Side-chain swaps in a minibinder against an Acinetobacter CHAP domain-containing protein

The surface that the binder covers combines a helical stretch at the target's N-terminus, bearing leucines and lysines, with loops that present histidine, glutamine, valine and tyrosine side chains. The target is a CHAP domain-containing protein from the Acinetobacter calcoaceticus/baumannii complex, and the binder is an 80-residue design that meets it with two helices.

Target sequence: MVQLKFGRLNKKLKKHLTEGIKSQNLEKNYNCAYINHTEIKNTQKINLEKFAEILRKRAKEKSQHQCAKYVRIALEAGGADTSGHPVAASDWGPTLKKIGYKEIPEEFNKPQLGDIYIITKTDKHQYGHIAGYDGSQWISDFKQKGHRIYSDHVNYRYFRM

Starting binder: NKTEKILIKIIIRILKFVMKELEKKVDKLEKELKKIEKKADNNSEEARRKKQLIRDLMENLIHLYAFLQEEVEELEKELQ

Folding the sequences together gives this model.
């Protein structure tokens, strides 16, 4: 029993490390192309339809533990300059404000295309969560059934362009 | 059985220790990133490369932390 659990853990760990390396290499190639495009569009409004399109296209069926990376790539595809971005999802408030978002009261009952929410840091959720609204659903690194992804009580921060 | 439960508890303790060390390393890397961001040559090619390497490493450590947390939660269910 314990030997089987240890072998399973080792296989899962190897798989997660390999996927992390592959995802990182793909991000470098993607970011090079978008950095050049983003510099041309650096001054302005994020293209929220492009943001939603890229979020939708890249999202997986289940969490990859990379929500901040996925939202960032979609924002950059929409023309955002996210230079200096944090790594942890819970820290994204200042970066969202820098690219033109305003923090507003929660609007989960009437979300709009391009809305972003953050789940703040807790002991159970050390790095938080971030997701964007594509016009019909909340998307992070996966397509979510709703904005609530944790069973325990969490605090939200809500942002709209 | 009792022996199996004892071994599972030991594994959980080890995993939680590793998670705490990962968190410390992420915090240390974040501080290093902030130091670079305050320097006058912050926008040099060398500084941008170093910051991105640090961000990439932090991202990998956070990914591993989340994986280990899932494993701990699964093991804790087996003790109930």
């Amino acid at each position: 029993m314990v030997q089987l659990k240890f072998g399973r853990l080792n296989k899962k760990l190897k798989k997660h490390l390999t996927e992390g390396i592959k995802s990182q290499n793909l991000e470098k190639n993607y970011n090079c192309a978008y950095i050049n495009h983003t510099e041309i569009k650096n001054t302005q409004k994020i293209n929220l339809e492009k943001f939603a399109e890229i979020l939708r296209k890249r999202a997986k069926e289940k969490s990859q533990h990379q929500c901040a990376k996925y939202v960032r790539i979609a924002l950059e595809a929409g023309g955002a300059d996210t230079s200096g971005h944090p790594v942890a999802a819970s820290d994204w408030g200042p970066t969202l404000k820098k690219i033109g978002y305003k923090e507003i009261p929660e609007e989960f009952n009437k979300p709009q295309l391009g809305d972003i929410y953050i789940i703040t840091k807790t002991d159970k959720h050390q790095y938080g969560h971030i997701a964007g609204y594509d016009g019909s659903q909340w998307i992070s690194d996966f397509k979510q059934k709703g904005h609530r992804i944790y069973s325990d009580h969490v605090n939200y921060r809500y942002f709209r362009m | 059985n009792k022996t199996e439960k004892i071994l599972i508890k030991i594994i959980i303790r080890i995993l939680k220790f590793v998670m705490k060390e990962l968190e410390k390393k992420v915090d240390k890397l974040e501080k290093e990133l902030k130091k670079i961001e305050k320097k006058a040559d912050n926008n040099s090619e060398e500084a941008r490369r170093k910051k991105q390497l640090i961000r990439d490493l932090m991202e990998n450590l956070i990914h591993l932390y989340a994986f280990l947390q899932e494993e701990v939660e699964e093991l804790e269910k087996e003790l109930q």

All structures here are computed, and each effect on binding is a judgment drawn from a predicted interface, with nothing measured. Each variant is made from the incumbent, meaning the best design so far, and compared with it. Swaps always refer to binder residues.

1. As a result of Arg55Gln and Ala66Phe, both in helix 2, predicted affinity falls. In the starting binder, Arg55 hydrogen-bonds to the backbone of target His85 and rests against target His85 and Val87, while Ala66 lies against target His65. The variant cannot be placed reliably, so its contacts are unknown. Glutamine may be too short or phenylalanine too bulky, but the effects cannot be separated. The starting design stays.

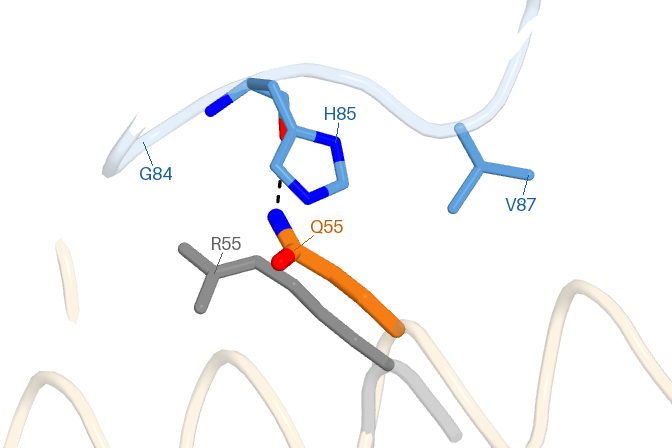
Arg55Gln, with the old side chain in gray, the new one in orange, and target Gly84, His85 and Val87 in blue. Each close-up shows one of several predicted models, with close polar atoms joined by dashes; the discussion ignores those that don't recur across predictions.

2. Binding after Ile62Leu, in helix 2, is tentatively predicted to be reduced. Binder Ile62 sits against target Val87 and Tyr127, a patch suited to a nonpolar side chain. Leucine is the same size but branches farther from the backbone, so shape may matter here, although there is no dependable model of the new complex to check. Isoleucine is retained.

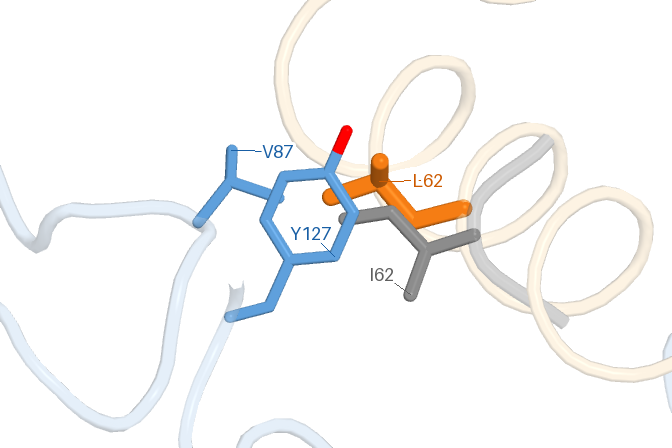
Ile62Leu with target Val87 and Tyr127.

3. His63Ser, in helix 2, appears strongly beneficial to predicted binding. Binder His63 leans on target His16 and hydrogen-bonds to it. Serine keeps a bond to His16, adds bonds to the backbone of target Gln64 and His65, and fits against His65. Binder Phe67 also reaches target His65, while binder Gln69 loses its bond to the backbone of target Lys124. A small hydroxyl side chain can plausibly approach the loop backbone where a ring cannot. This variant becomes the incumbent.

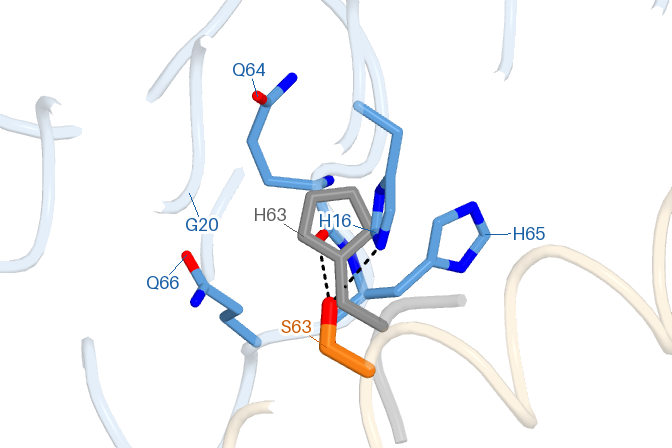
His63Ser with target His16, Gly20, Gln64, His65 and Gln66.

4. Introduced into the incumbent, Arg55Asn and Met58Phe produce a large loss in computed binding. Both original helix 2 residues touch target Val87, and binder Arg55 also lies along target Gly84 and His85, bonding to the His85 backbone. No trustworthy arrangement emerges for the variant. Asparagine may lack the reach, as glutamine may have in variant 1, or the rigid phenyl ring may fit poorly where flexible methionine sat. Neither swap is kept.

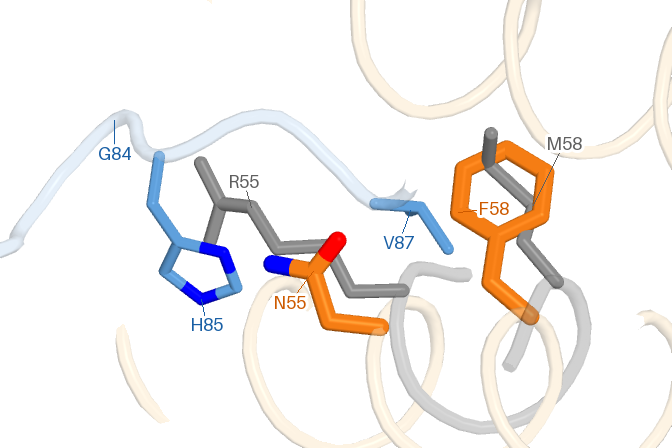
Arg55Asn and Met58Phe with target Gly84, His85 and Val87.

5. As a result of Tyr65Ala, in helix 2, modelled affinity drops. Binder Tyr65 lies against target Gln126 and Tyr127, whereas alanine makes no lasting contact. Binder Ile62 also leaves target Val87, and binder Ser63 loses its bond to the backbone of target His65. New contacts with target Gln66 apparently do not compensate, suggesting that the ring helps seat the helix. Tyrosine stays.

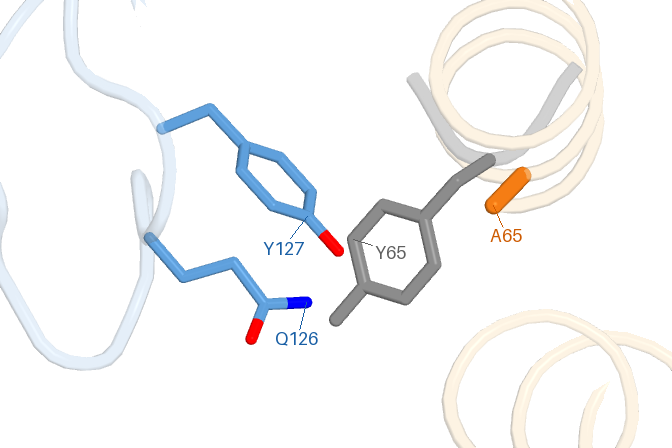
Tyr65Ala with target Gln126 and Tyr127.

6. Predicted binding after Glu37Gln is provisionally unchanged. This helix 1 position has no consistent partner on the target as either the acid or the amide, so removing its charge probably matters little to the interface. The incumbent stands.

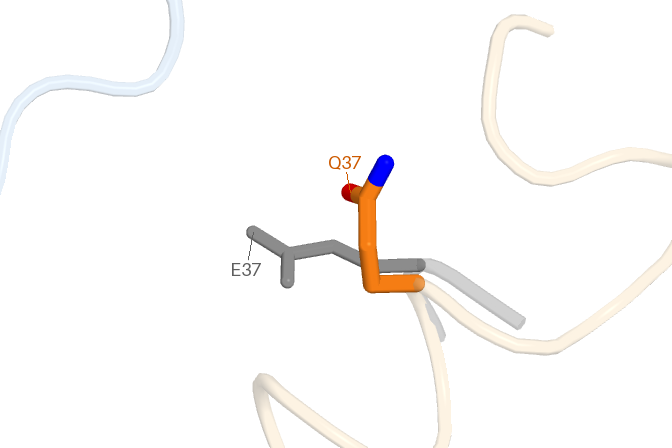
Glu37Gln, with no target residue near enough to draw.

7. Glu71Lys and Glu74Lys, in helix 2, together appear inconsequential for predicted binding. Both binder glutamates form salt bridges with target Lys12, and Glu71 also rests on target Leu9. Afterwards, binder Lys71 only grazes that leucine and Lys74 has no regular partner, while binder Glu73 picks up target Lys124. The salt bridges seem dispensable, perhaps because water competes for these charges. The swaps are not carried forward.

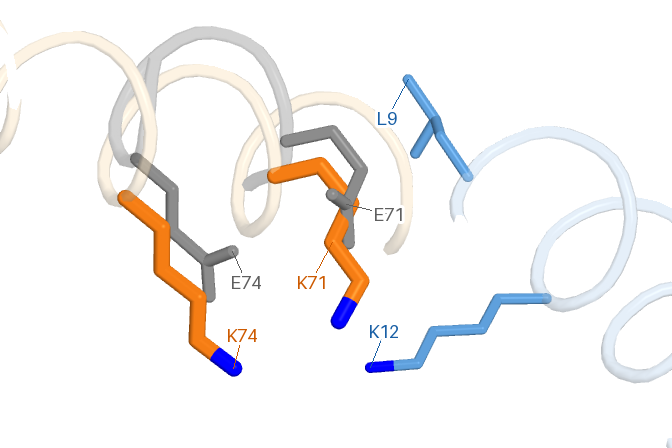
Glu71Lys and Glu74Lys with target Leu9 and Lys12.

8. Introduced into the incumbent, Glu4Pro in helix 1 and Glu59Arg in helix 2 produce no net change in computed binding. Binder Glu4 contacts target Met1 and Val2, while proline only brushes Met1. Binder Glu59 pairs with target Arg72 and touches target Lys69 and Val87; arginine pairs with target Glu27 instead. With both charges available nearby on the target, one salt bridge may simply replace another. The incumbent is unchanged.

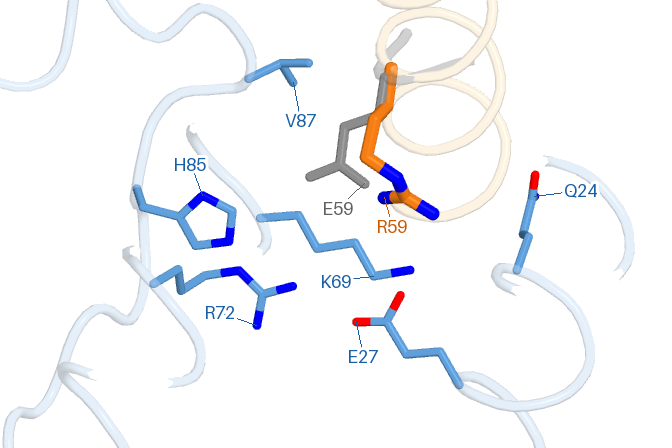
Glu59Arg with target residues including Glu27, Lys69, Arg72 and Val87.

9. As a result of Lys31Ala, predicted affinity is neither gained nor lost. Neither the long, charged lysine nor the small alanine engages the target steadily from this helix 1 position, which fits the neutral result. The swap is set aside.

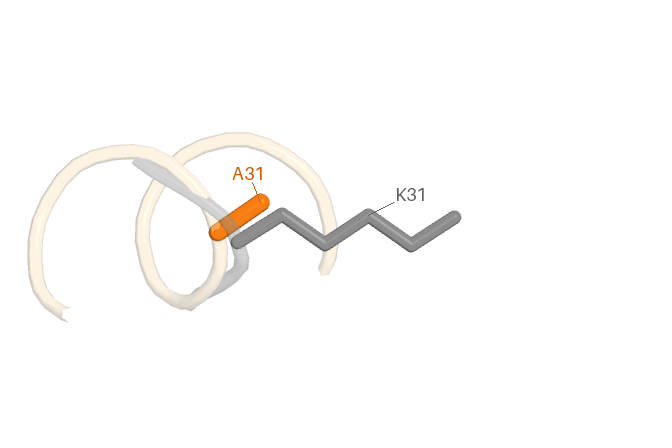
Lys31Ala, with no target residue within drawing distance.

10. Binding after Met19Lys and Glu21Leu, both in helix 1, is tentatively predicted to improve. Neither original residue holds a contact with the target, nor does the new Leu21, but binder Lys19 donates a hydrogen bond to the backbone of target Lys124. Binder Tyr65 gains bonds to the backbone of target Asp123 and Lys124 and meets target His125, while binder Glu23 loses its bond to target Gln126. A closer fit to this loop could explain the gain, as could leucine's preference for helices. Both swaps enter the new incumbent.

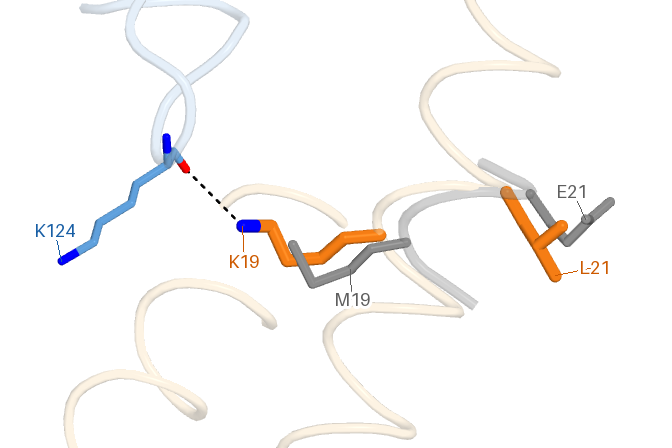
Met19Lys and Glu21Leu with target Lys124.

11. Glu59Asp and Tyr65Thr, in helix 2, appear detrimental to modelled binding. Shortening binder Glu59 moves its salt bridge from target Arg72 to Lys69 and removes its contact with target Val87. Binder Tyr65 bonds to the backbone of target Asp123, Lys124 and Gln126 and lies along target His125 to Tyr127; threonine keeps only the Tyr127 contact. Loss of the ring is a likely contributor, given variant 5, although aspartate may also cost something. Both swaps are dropped.

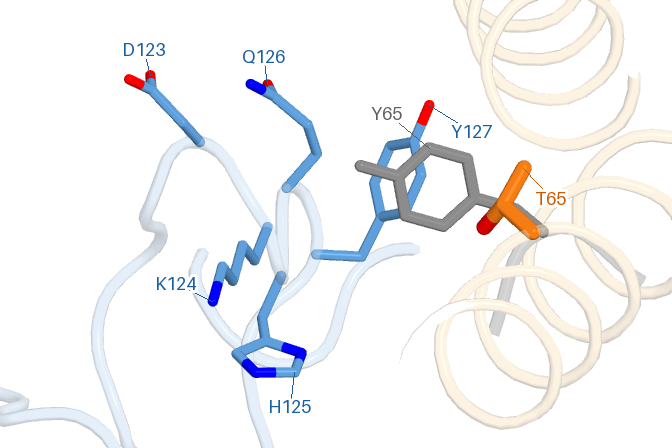
Tyr65Thr with the target loop from Asp123 to Tyr127.

12. Introduced into the incumbent, Ile62Leu and Phe67Met in helix 2 produce a large loss in predicted binding. Binder Leu62 keeps isoleucine's partners, target Val87, Ala88 and Tyr127. Binder Met67 keeps target Lys12, Leu13 and His65 but loses His16, which binder Leu64 now contacts. These modest changes do not explain the size of the loss. Ile62Leu was unfavorable alone in the starting design, and removing the aromatic ring may add to that. The incumbent holds.

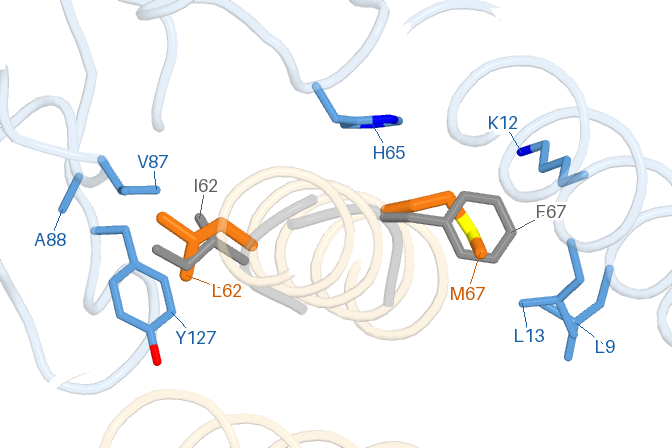
Phe67Met and Ile62Leu with target residues including Lys12, Leu13, His65, Val87 and Tyr127.

13. As a result of Glu23Val in helix 1 and Ala66Gly in helix 2, computed affinity rises. Binder Val23 touches target Gln126, as glutamate did. Where binder Ala66 rested against target His65, glycine hydrogen-bonds to it through its own backbone. Binder Glu70 also settles against that histidine, though binder Ser63 loses its bond to the His65 backbone. Removing a methyl group may allow a closer approach, and valine may be easier to bury than a charge, but neither swap is tested alone. Both are carried forward.

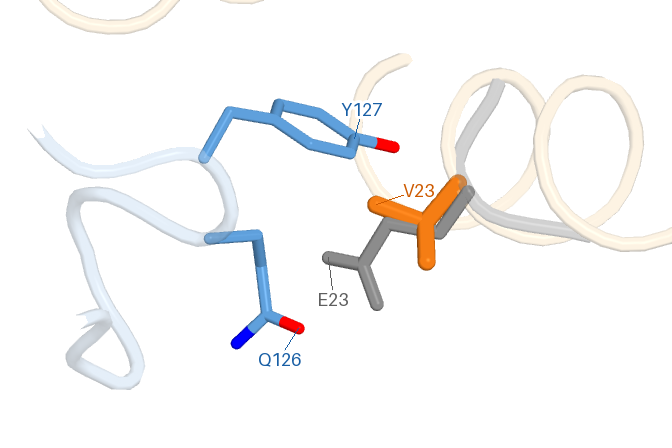
Glu23Val with target Gln126 and Tyr127.

14. Modelled binding after Arg49Met and Lys77Glu is provisionally the same. These helix 2 positions make no persistent contact with the target before or after, and the shift toward negative charge has no evident effect. Neither swap is adopted.

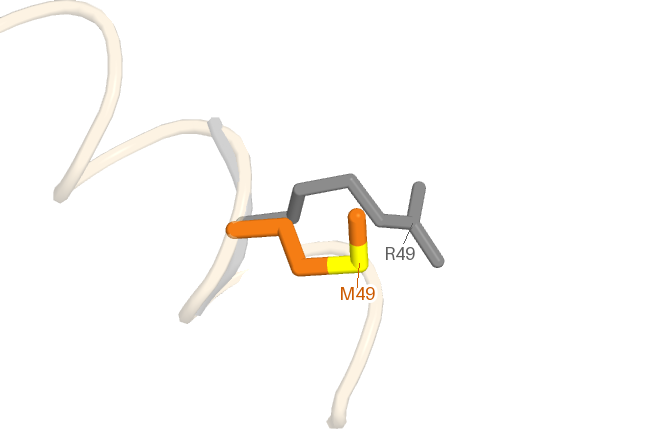
Arg49Met, with the old binder overlaid on the new pose and no target residue close enough to draw.

15. Lys2Asn and Thr3Met appear inconsequential for predicted binding. Both lie at the start of helix 1, where neither the old nor the new side chains settle on the target, so their chemistry presumably has little to act on. The incumbent remains.

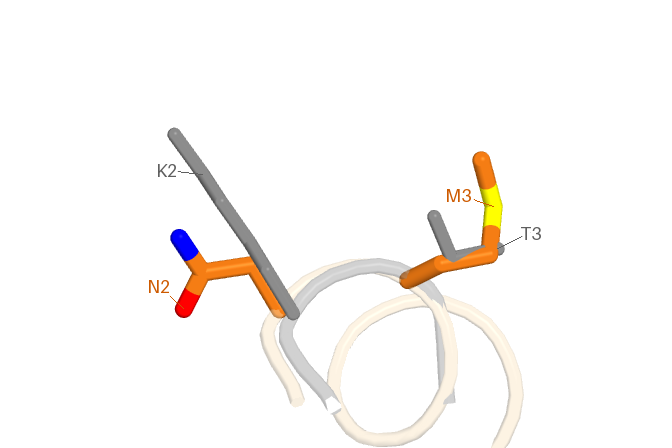
Lys2Asn and Thr3Met, with no target residue near enough to show.

16. Introduced into the incumbent, Lys19Glu produces no net change in computed binding. Binder Lys19, in helix 1, now only skims target Lys124, and glutamate has no stable contact. Binder Tyr65 loses its bonds to the backbone of target Lys124 and Gln126, while binder Gln69 and Arg55 gain bonds to the backbone of target Lys124 and His85, respectively. Lysine therefore seems unnecessary at this stage, which cautions against crediting it for variant 10. The swap is not kept.

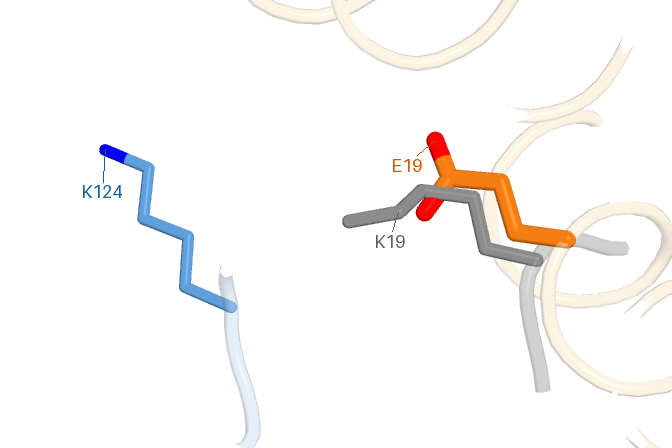
Lys19Glu with target Lys124.

The best design overall is variant 13, carrying Met19Lys, Glu21Leu, Glu23Val, His63Ser and Ala66Gly. Its predicted binding is far better than that of the starting design, and its interface is modelled with confidence.

Final binder: NKTEKILIKIIIRILKFVKKLLVKKVDKLEKELKKIEKKADNNSEEARRKKQLIRDLMENLISLYGFLQEEVEELEKELQ

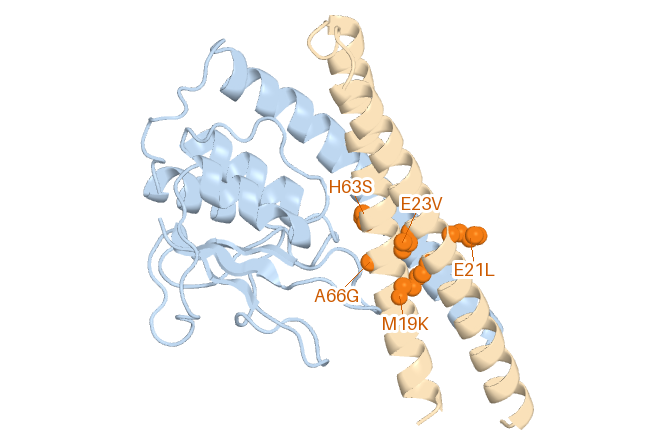
The final complex, with the target in pale blue, the binder in pale orange and side chains that differ from the start as orange spheres.

The predictions favor an interface carried by the middle of binder helix 2. The clearest preference is for a small hydrogen-bonding residue, serine, at position 63, between target His16 and the loop from Gln64 to Gln66. Glycine at binder position 66, beside target His65, is favored together with valine at 23, beside target Gln126. The binder pair Lys19 and Leu21 is also favored, though the positive charge seems optional.

Around this center, the predictions favor keeping larger side chains: binder Ile62 against target Val87 and Tyr127, and binder Tyr65 along target Gln126 and Tyr127. On the weaker evidence of paired swaps, they also favor binder Phe67 against target Leu9, Lys12, Leu13 and His16, and the long binder side chains Arg55 and Met58 over target Val87.

The changes to avoid in the binder are leucine at 62, a small residue at 65, and a shorter side chain at 55 combined with phenylalanine at 58 or 66. The charge reversals tried at 19, 59, 71 and 74, like the variants that change nothing at the interface, leave predicted binding about where it was. In these models, the target responds more to close fit along its loops than to charge pairing.